Student: The target is a SnoaL-like domain-containing protein from Pseudonocardiaceae, with this sequence: MTATPETWIGRYYELCGAKDIDRAMEFWAPEGVLRFANFDPLVGRELIHSTLSELVNSWVKETHTLLNLWELTGGLVAFEMDVAFDRHDGQHVSVPGAAVCRVDGERFLEQRIYVDMAPVFAATAGV

The starting design is a 90-residue minibinder: SAINYTIDYLAKLEGLAASSPQAVATILFEFAIMALESLLELYSDDPEAAELIEEIIEDFEESKNSKDPEEKQRVAREAKERLEELRARQ

The predicted pose of the binder on its target:
């Protein structure tokens, strides 16, 4: 049950990209905290579950490419990613992202995601 | 098609505003503002349309943290209707 952080975090994002939020929640501690972009923190796995389940309906598909990952002391993991979005209007948009996470085993205690979502919702892609 | 994307998003938001937890609805309002700001740039040469879109953005900014789901739903519905009227003028 102790895959490397690169492996299990990659699996987590594959599930999110597939919109399988039910199974993605297996990677969260019950009292986990998700800090997405500039929004207020989502405290607790139940709220994270309901929020992500609704947010993924904002696009047709998202694909994460995990670029660099660093394991730090104290259960901290940092990584960079590219996130590609297939929009409901047929356009394709990619944005860079980064995250700093506190983990225990194969579960997030906290995940802070740095991403600018504005290009994803632009009226025309590449505006 | 650019205005269609925003109208379609607002229609989804109208349906979700009353049934979603407040934190979810707030995030969806932030996404709508991102779409509306991008749309505003496309209408920079049409002052009447630009003013309308700016008013919609202001309504969203004022309501995004509201604890009243009915207010959020009304704001989304009214914005959608105003953009539909703007689309019809083209």
């Amino acid at each position: 049950m102790t895959a490397t952080p690169e492996t299990w975090i990659g699996r987590y994002y594959e599930l999110c990209g597939a919109k399988d939020i039910d199974r993605a929640m297996e990677f969260w501690a019950p009292e986990g905290v998700l800090r997405f972009a500039n929004f207020d923190p989502l405290v607790g796995r139940e709220l994270i579950h309901s929020t992500l389940s609704e947010l993924v309906n904002s696009w047709v598909k998202e694909t994460h490419t995990l670029l660099n990952l660093w394991e730090l002391t104290g259960g901290l993991v940092a990584f960079e990613m590219d996130v590609a979005f297939d929009r409901h209007d047929g356009q394709h948009v990619s944005v860079p992202g980064a995250a700093v996470c506190r983990v225990d085993g194969e579960r997030f205690l906290e995940q802070r995601i740095y991403v600018d979502m504005a290009p994803v919702f632009a009226a025309t892609a590449g505006v | 098609s650019a205005i269609n994307y925003t109208i379609d998003y607002l229609a989804k938001l109208e349906g979700l505003a009353a049934s979603s937890p407040q934190a979810v609805a707030t995030i969806l309002f932030e996404f709508a503002i991102m779409a509306l700001e991008s749309l505003l740039e496309l209408y920079s040469d049409d002052p009447e349309a630009a003013e309308l879109i700016e008013e919609i953005i202001e309504d969203f900014e004022e309501s995004k943290n509201s604890k009243d789901p009915e207010e959020k739903q009304r704001v989304a519905r009214e914005a959608k209707e105003r953009l539909e009227e703007l689309r019809a003028r083209q």

How does it sit on the target?

Tutor: All structures here are computed, and every effect on binding is a prediction from them rather than a measurement. The binder uses its first two helices. From helix 1, A2 meets the target's A123, Y5 lies against R87, D89 and F121, and Y9 also reaches F121.

Along helix 2, the binder's V24, I27, L28 and E30 cover a patch formed by the target's F39, T51, E54 and L55. Binder F31 meets F39, L55, M117 and F121, while M34 and A35 continue across the target's M117, A118 and F121. The binder's S38, L39 and L42 finish along the target loop from A122 to T124, with S38 hydrogen bonding to the backbone of A123.

Student: Take that as the template, to be replaced whenever a candidate does better. Is the binder mutation K12F favourable or unfavourable for binding?

Tutor: Favourable, by prediction. K12, in helix 1, only grazes the target's H88, whereas phenylalanine rests against N57 and S58. Binder Y9 also picks up S58, though F31 loses the target's L55. A flat ring probably covers this polar surface better than a flexible, charged chain does. K12F joins the template.

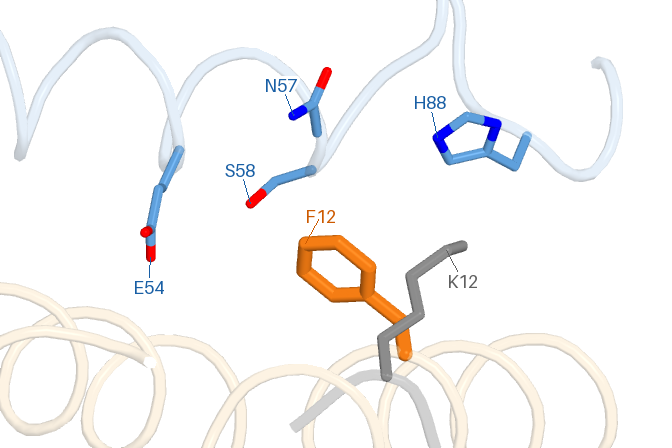
K12F near target E54, N57, S58 and H88, with the old side chain gray, the new one orange and the target's residues blue. In every panel, a dashed line is a polar contact in that particular model; the discussion ignores those that don't recur across predictions.

Student: Is the Q73E candidate a weaker or stronger partner for the target?

Tutor: Neither, the prediction suggests. Position 73 is in helix 4, where neither side chain makes lasting contact with the target, so the added charge has no obvious partner. Binder L42 loses the target's T124 at no apparent cost. The template keeps Q73.

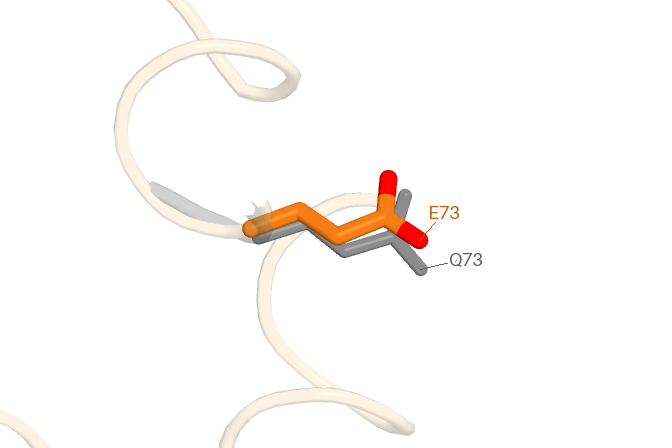
Q73E, with no target residue close enough to be drawn.

Student: Were the binder to carry P21N, how would it fare against the template?

Tutor: It is expected to do better. P21, in the loop before helix 2, just brushes the target's S50 and E54. Asparagine hydrogen bonds to S50 and T51, which a proline side chain cannot do. Its short amide seems well matched to these hydroxyl-bearing residues. Binder Y9 lets go of S58, but P21N is carried forward.

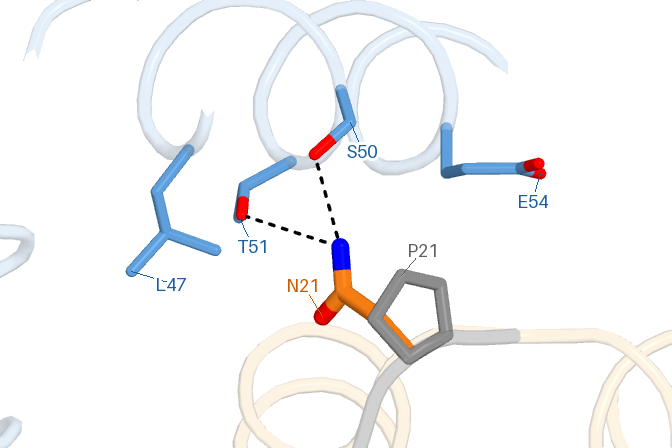
P21N beside target L47, S50, T51 and E54.

Student: Is E30Q likely to hurt the interaction?

Tutor: No, the predicted interaction stays about the same. Glutamate and glutamine both lie against the target's F39 from helix 2, so the contact probably depends on their similar shape more than on charge. Binder F31 adds the target's F36 without a clear benefit. E30 stays.

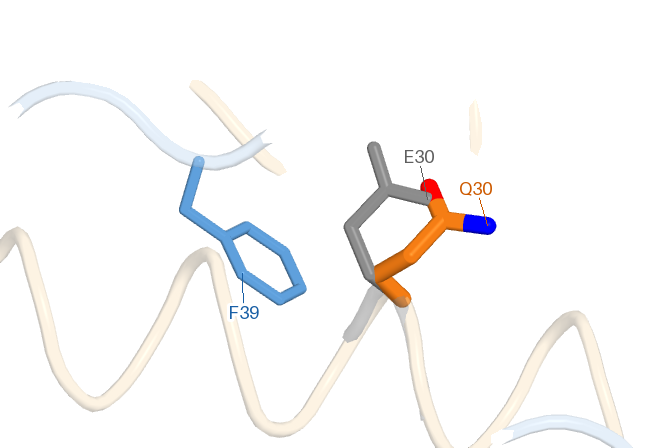
E30Q next to target F39.

Student: Does A2V/Y5F outperform the template at binding?

Tutor: No, they are predicted to perform alike. Valine at position 2 only skims the target's A123 and T124, where alanine sits against A123. Phenylalanine at position 5 keeps tyrosine's contacts with R87, D89 and F121, hinting that the hydroxyl is dispensable, although the paired mutations could offset each other. Binder Y9 gains S58 and F31 gains W59, but neither mutation is kept.

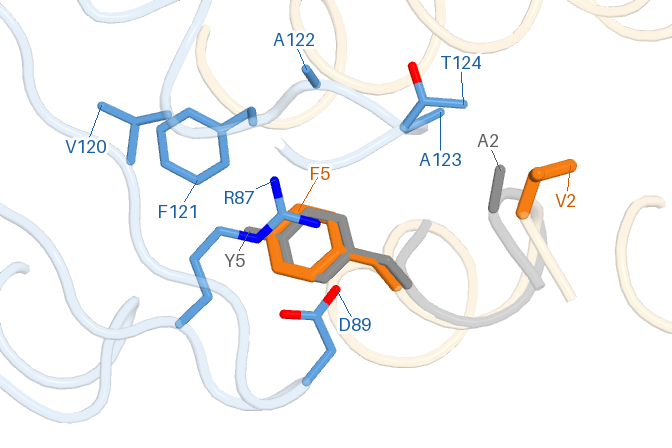
A2V/Y5F with target R87, D89 and V120 through T124.

Student: Is V24I favourable or unfavourable?

Tutor: Neither; it looks neutral in the prediction. Isoleucine, early in helix 2, retains valine's contacts with the target's T51 and E54 and extends to L55. Binder F31 gains F36, but I27 loses L55 and A35 loses F121. The extra carbon seems just to redistribute the packing, and V24 remains.

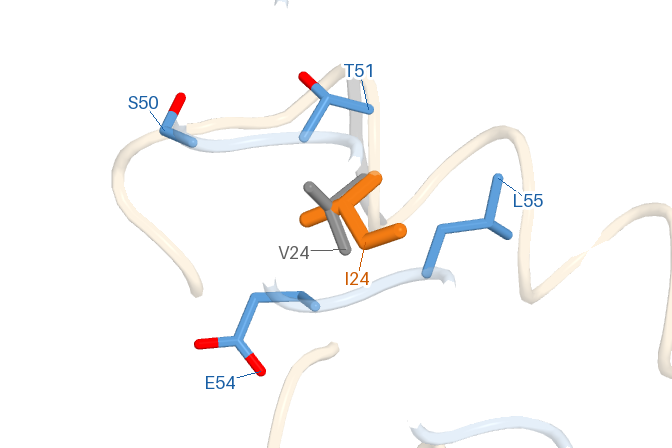
V24I among target S50, T51, E54 and L55.

Student: Does F12Y/M34R make a weaker or stronger partner?

Tutor: Weaker, as modelled. Tyrosine keeps phenylalanine's contacts with the target's N57 and S58. In helix 2, however, M34 touches M117, A118 and F121, while arginine holds only A118. Binder A35 also loses F121, though F31 gains F36. A charge on this hydrophobic patch is the likelier culprit, but the two mutations are not separated. Both are dropped.

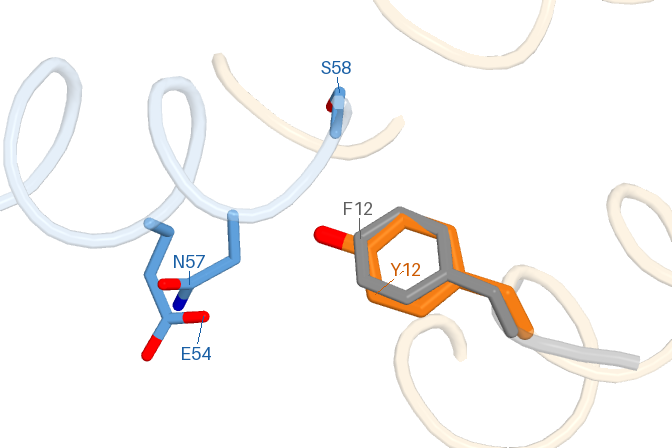
F12Y beside target E54, N57 and S58.

Student: How would a binder carrying Y5L fare relative to the template?

Tutor: Far worse, by prediction. Tyrosine spans the target's R87, D89 and F121, but leucine reaches only D89. New contacts from binder Y9 to S58 and F31 to W59 do not compensate. A broad aromatic face probably suits the arginine and phenylalanine here in a way a branched aliphatic chain cannot. Y5 stays.

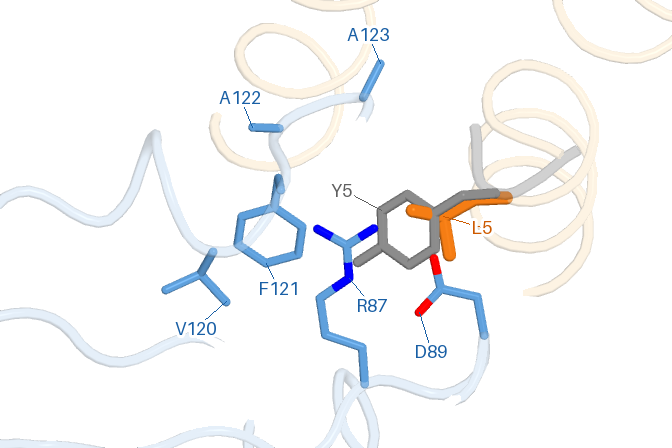
Y5L with target R87, D89 and V120 through A123.

Student: Would L28Q hurt the interaction?

Tutor: No, it is expected to stay much the same. Glutamine lies against the target's L55 just as leucine does. This helix 2 position may be exposed enough for the amide to stay in water while the carbons make the contact. The template retains L28.

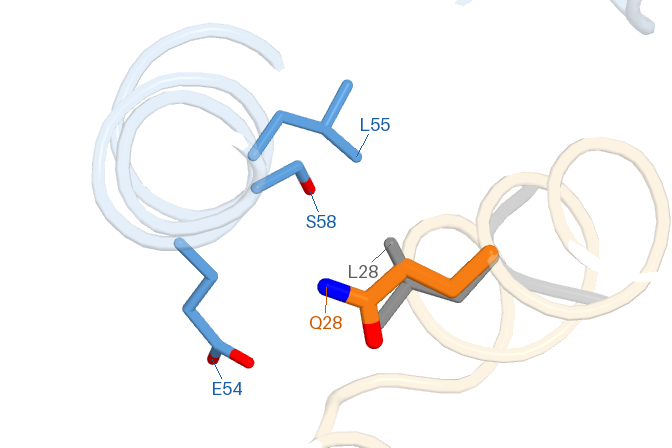
L28Q near target E54, L55 and S58.

Student: Does S20A/F31W outperform the template?

Tutor: Yes, it is predicted to. In the loop, S20 only grazes the target's E54, and alanine has no persistent contact. F31 touches the target's F39, M117 and F121 in the template. Tryptophan gives up F39, keeps the others and adds F36, L55 and W59, while binder M34 loses F121. The larger ring plausibly fills this hydrophobic pocket more completely, though S20A may contribute too. Both mutations enter the template.

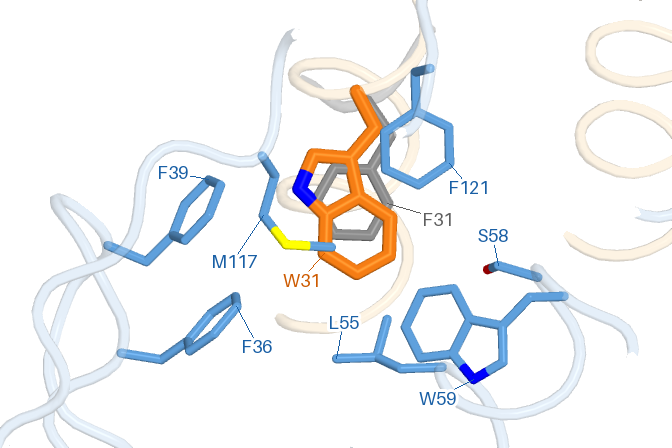
F31W among target F36, F39, L55, S58, W59, M117 and F121.

Student: Is S19K favourable or unfavourable for binding?

Tutor: The prediction is neutral. Neither serine nor lysine at this loop position settles against the target, so the longer, charged chain presumably stays in solvent. S19 is retained.

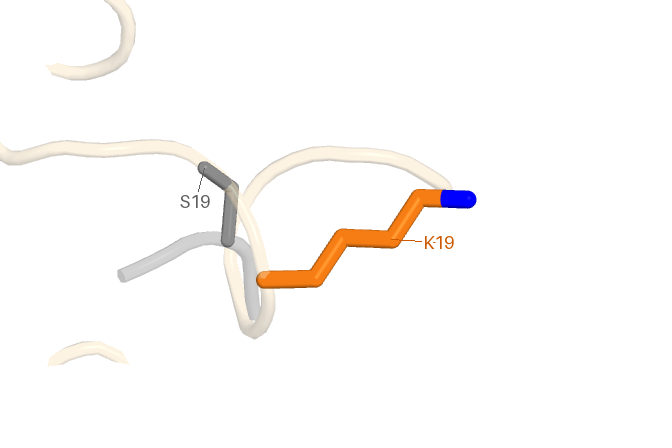
S19K, with no target residue near enough to be shown.

Student: Is the N21Q/L39Q candidate a weaker or stronger partner?

Tutor: Much weaker, it appears from the model. Glutamine at position 21 keeps the hydrogen bond to the target's S50 but loses the one to T51, perhaps because its amide sits too far out. At binder position 39, glutamine still meets A123, but puts a polar group where leucine offers a nonpolar one. Either could be costly, and binder M34 regaining F121 does not make up for it. Neither is adopted.

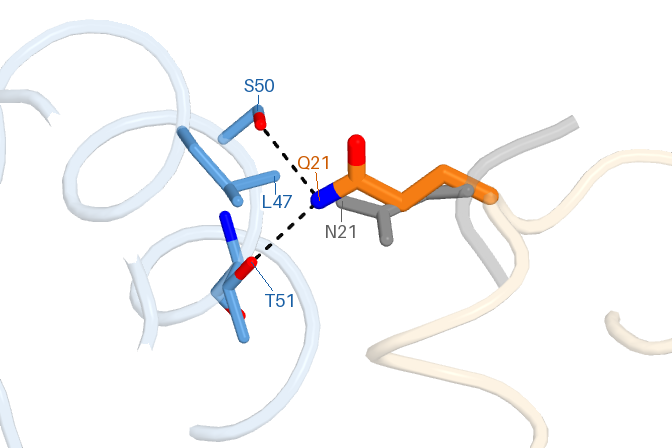
N21Q beside target L47, S50 and T51.

Student: Were the binder to carry N21M, how would it compare?

Tutor: It is expected to fare far worse than the template. Methionine touches the target's L47 but loses asparagine's hydrogen bonds to S50 and T51. With no other mutation involved, this suggests that a hydrophobic contact is a poor substitute for those bonds. N21 stays.

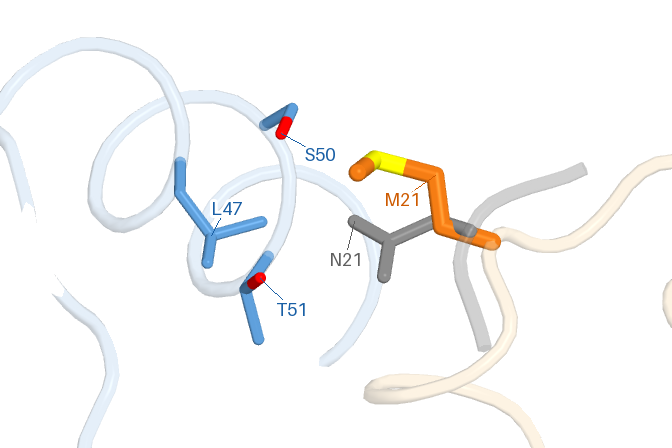
N21M near target L47, S50 and T51.

Student: Is F12I likely to hurt the interaction?

Tutor: Yes, the prediction is that it does. Isoleucine leaves the target's N57 and S58 and leans on H88, the residue that the original lysine grazes. Being hydrophobic is apparently not enough, and the ring's shape and reach probably matter. F12 remains.

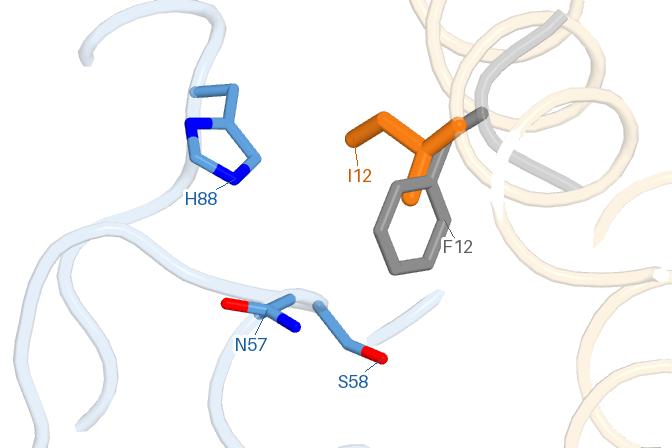
F12I with target N57, S58 and H88.

Student: Does Y5H outperform the template?

Tutor: No, it is predicted to underperform. Histidine keeps tyrosine's contacts with the target's R87, D89 and F121 and even adds a hydrogen bond to R87, so the contacts alone do not explain the drop. Its smaller, more polar ring may bury less nonpolar surface. The template keeps Y5.

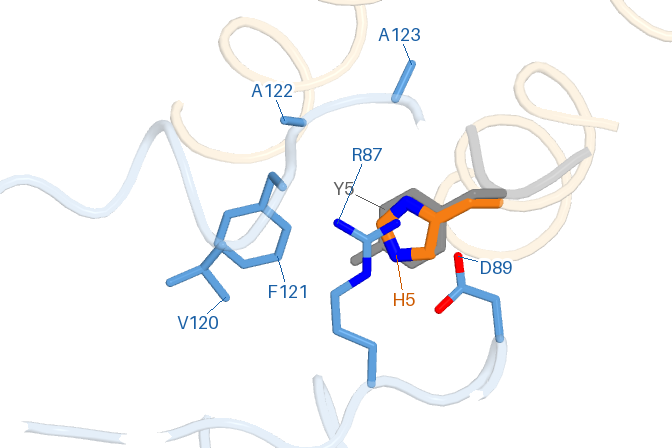
Y5H beside target R87, D89 and V120 through A123.

Student: Is Y5W favourable or unfavourable?

Tutor: Neither, as computed. Tryptophan covers the target's R87, D89 and F121 as tyrosine does, and reaches A123 as well. Together with the other substitutions here, this suggests that a ring about the size of phenylalanine's or tyrosine's is sufficient. Y5 stays.

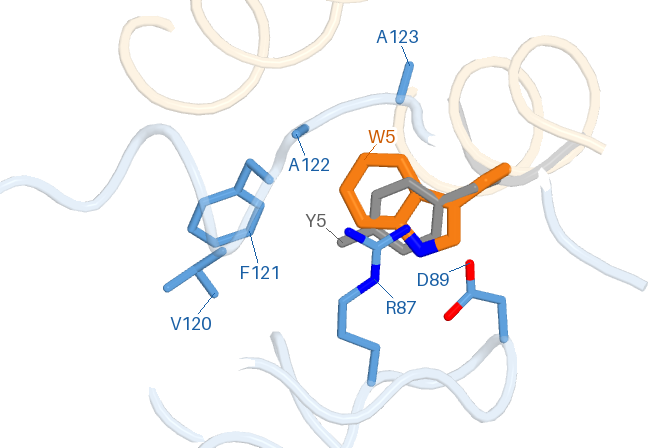
Y5W against target R87, D89 and V120 through A123.

Student: Does A35W make a weaker or stronger partner?

Tutor: A far weaker one, by prediction. A35, in helix 2, sits against the target's F121. Tryptophan adds R87, A122 and A123, along with a backbone-to-backbone hydrogen bond to F121. Binder M34 regains F121, but Y5 loses it. The bulky ring probably crowds the space that Y5 uses, so the added contacts come at the expense of fit. A35 is kept.

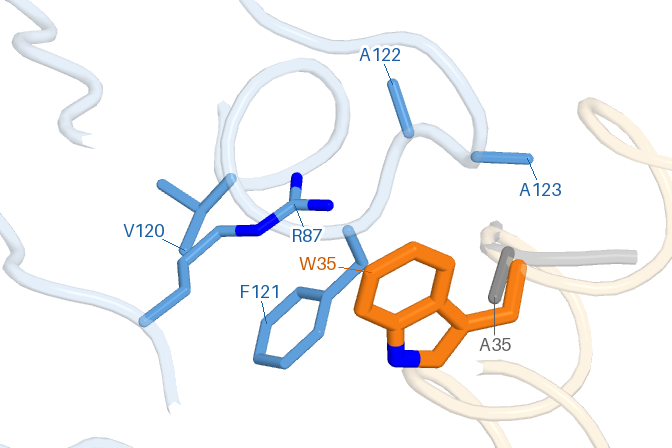
A35W with target R87 and V120 through A123.

Student: How would W31Y fare relative to the template?

Tutor: Far worse, the model indicates. Tyrosine keeps the target's M117 and F121 and picks up F39, but loses F36, L55 and W59. Binder M34 also loses M117, and A35 loses F121. The smaller ring likely underfills the pocket, and its hydroxyl may be poorly accommodated there. W31 remains.

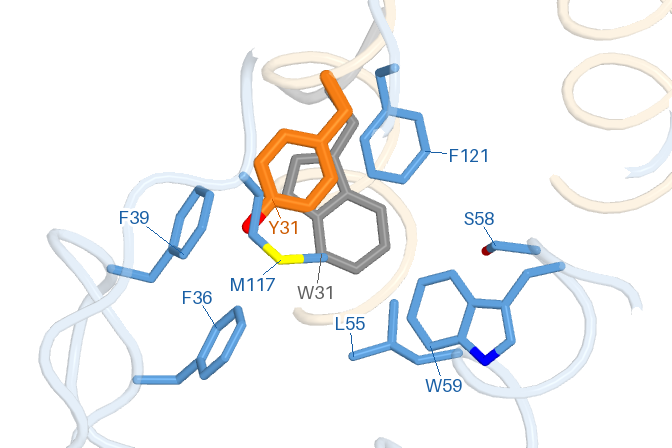
W31Y among target F36, F39, L55, S58, W59, M117 and F121.

Student: Which design is best overall?

Tutor: The one carrying K12F/S20A/P21N/F31W. It is predicted to bind far better than the starting design, and its modelled interface is confident.

Its sequence is: SAINYTIDYLAFLEGLAASANQAVATILFEWAIMALESLLELYSDDPEAAELIEEIIEDFEESKNSKDPEEKQRVAREAKERLEELRARQ

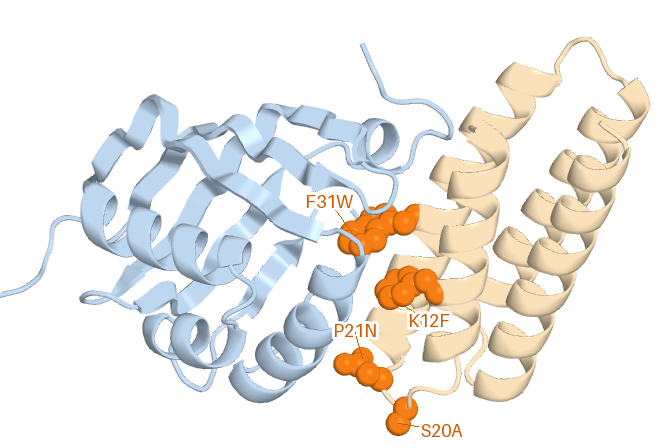
The whole final complex, with the target pale blue, the binder pale orange and the side chains that differ from the start as orange spheres.

Student: So what does this target want from a binder?

Tutor: The predictions favour tryptophan at binder position 31, in the hydrophobic pocket formed by the target's F36, L55, W59, M117 and F121. They also favour a large aromatic ring at position 5 against R87, D89 and F121, phenylalanine at 12 over N57 and S58, and asparagine at 21 to hydrogen bond with S50 and T51. Alanine suits position 35, where space seems tight. Nonpolar residues at 34 and 39 look the safer choice, though that evidence comes only from paired mutations.

The substitutions at binder positions 19, 24, 28, 30 and 73 make little predicted difference. The predictions argue against leucine or histidine at 5, isoleucine at 12, methionine and possibly glutamine at 21, tyrosine at 31, and a bulky ring at 35, even where the new side chain adds contacts.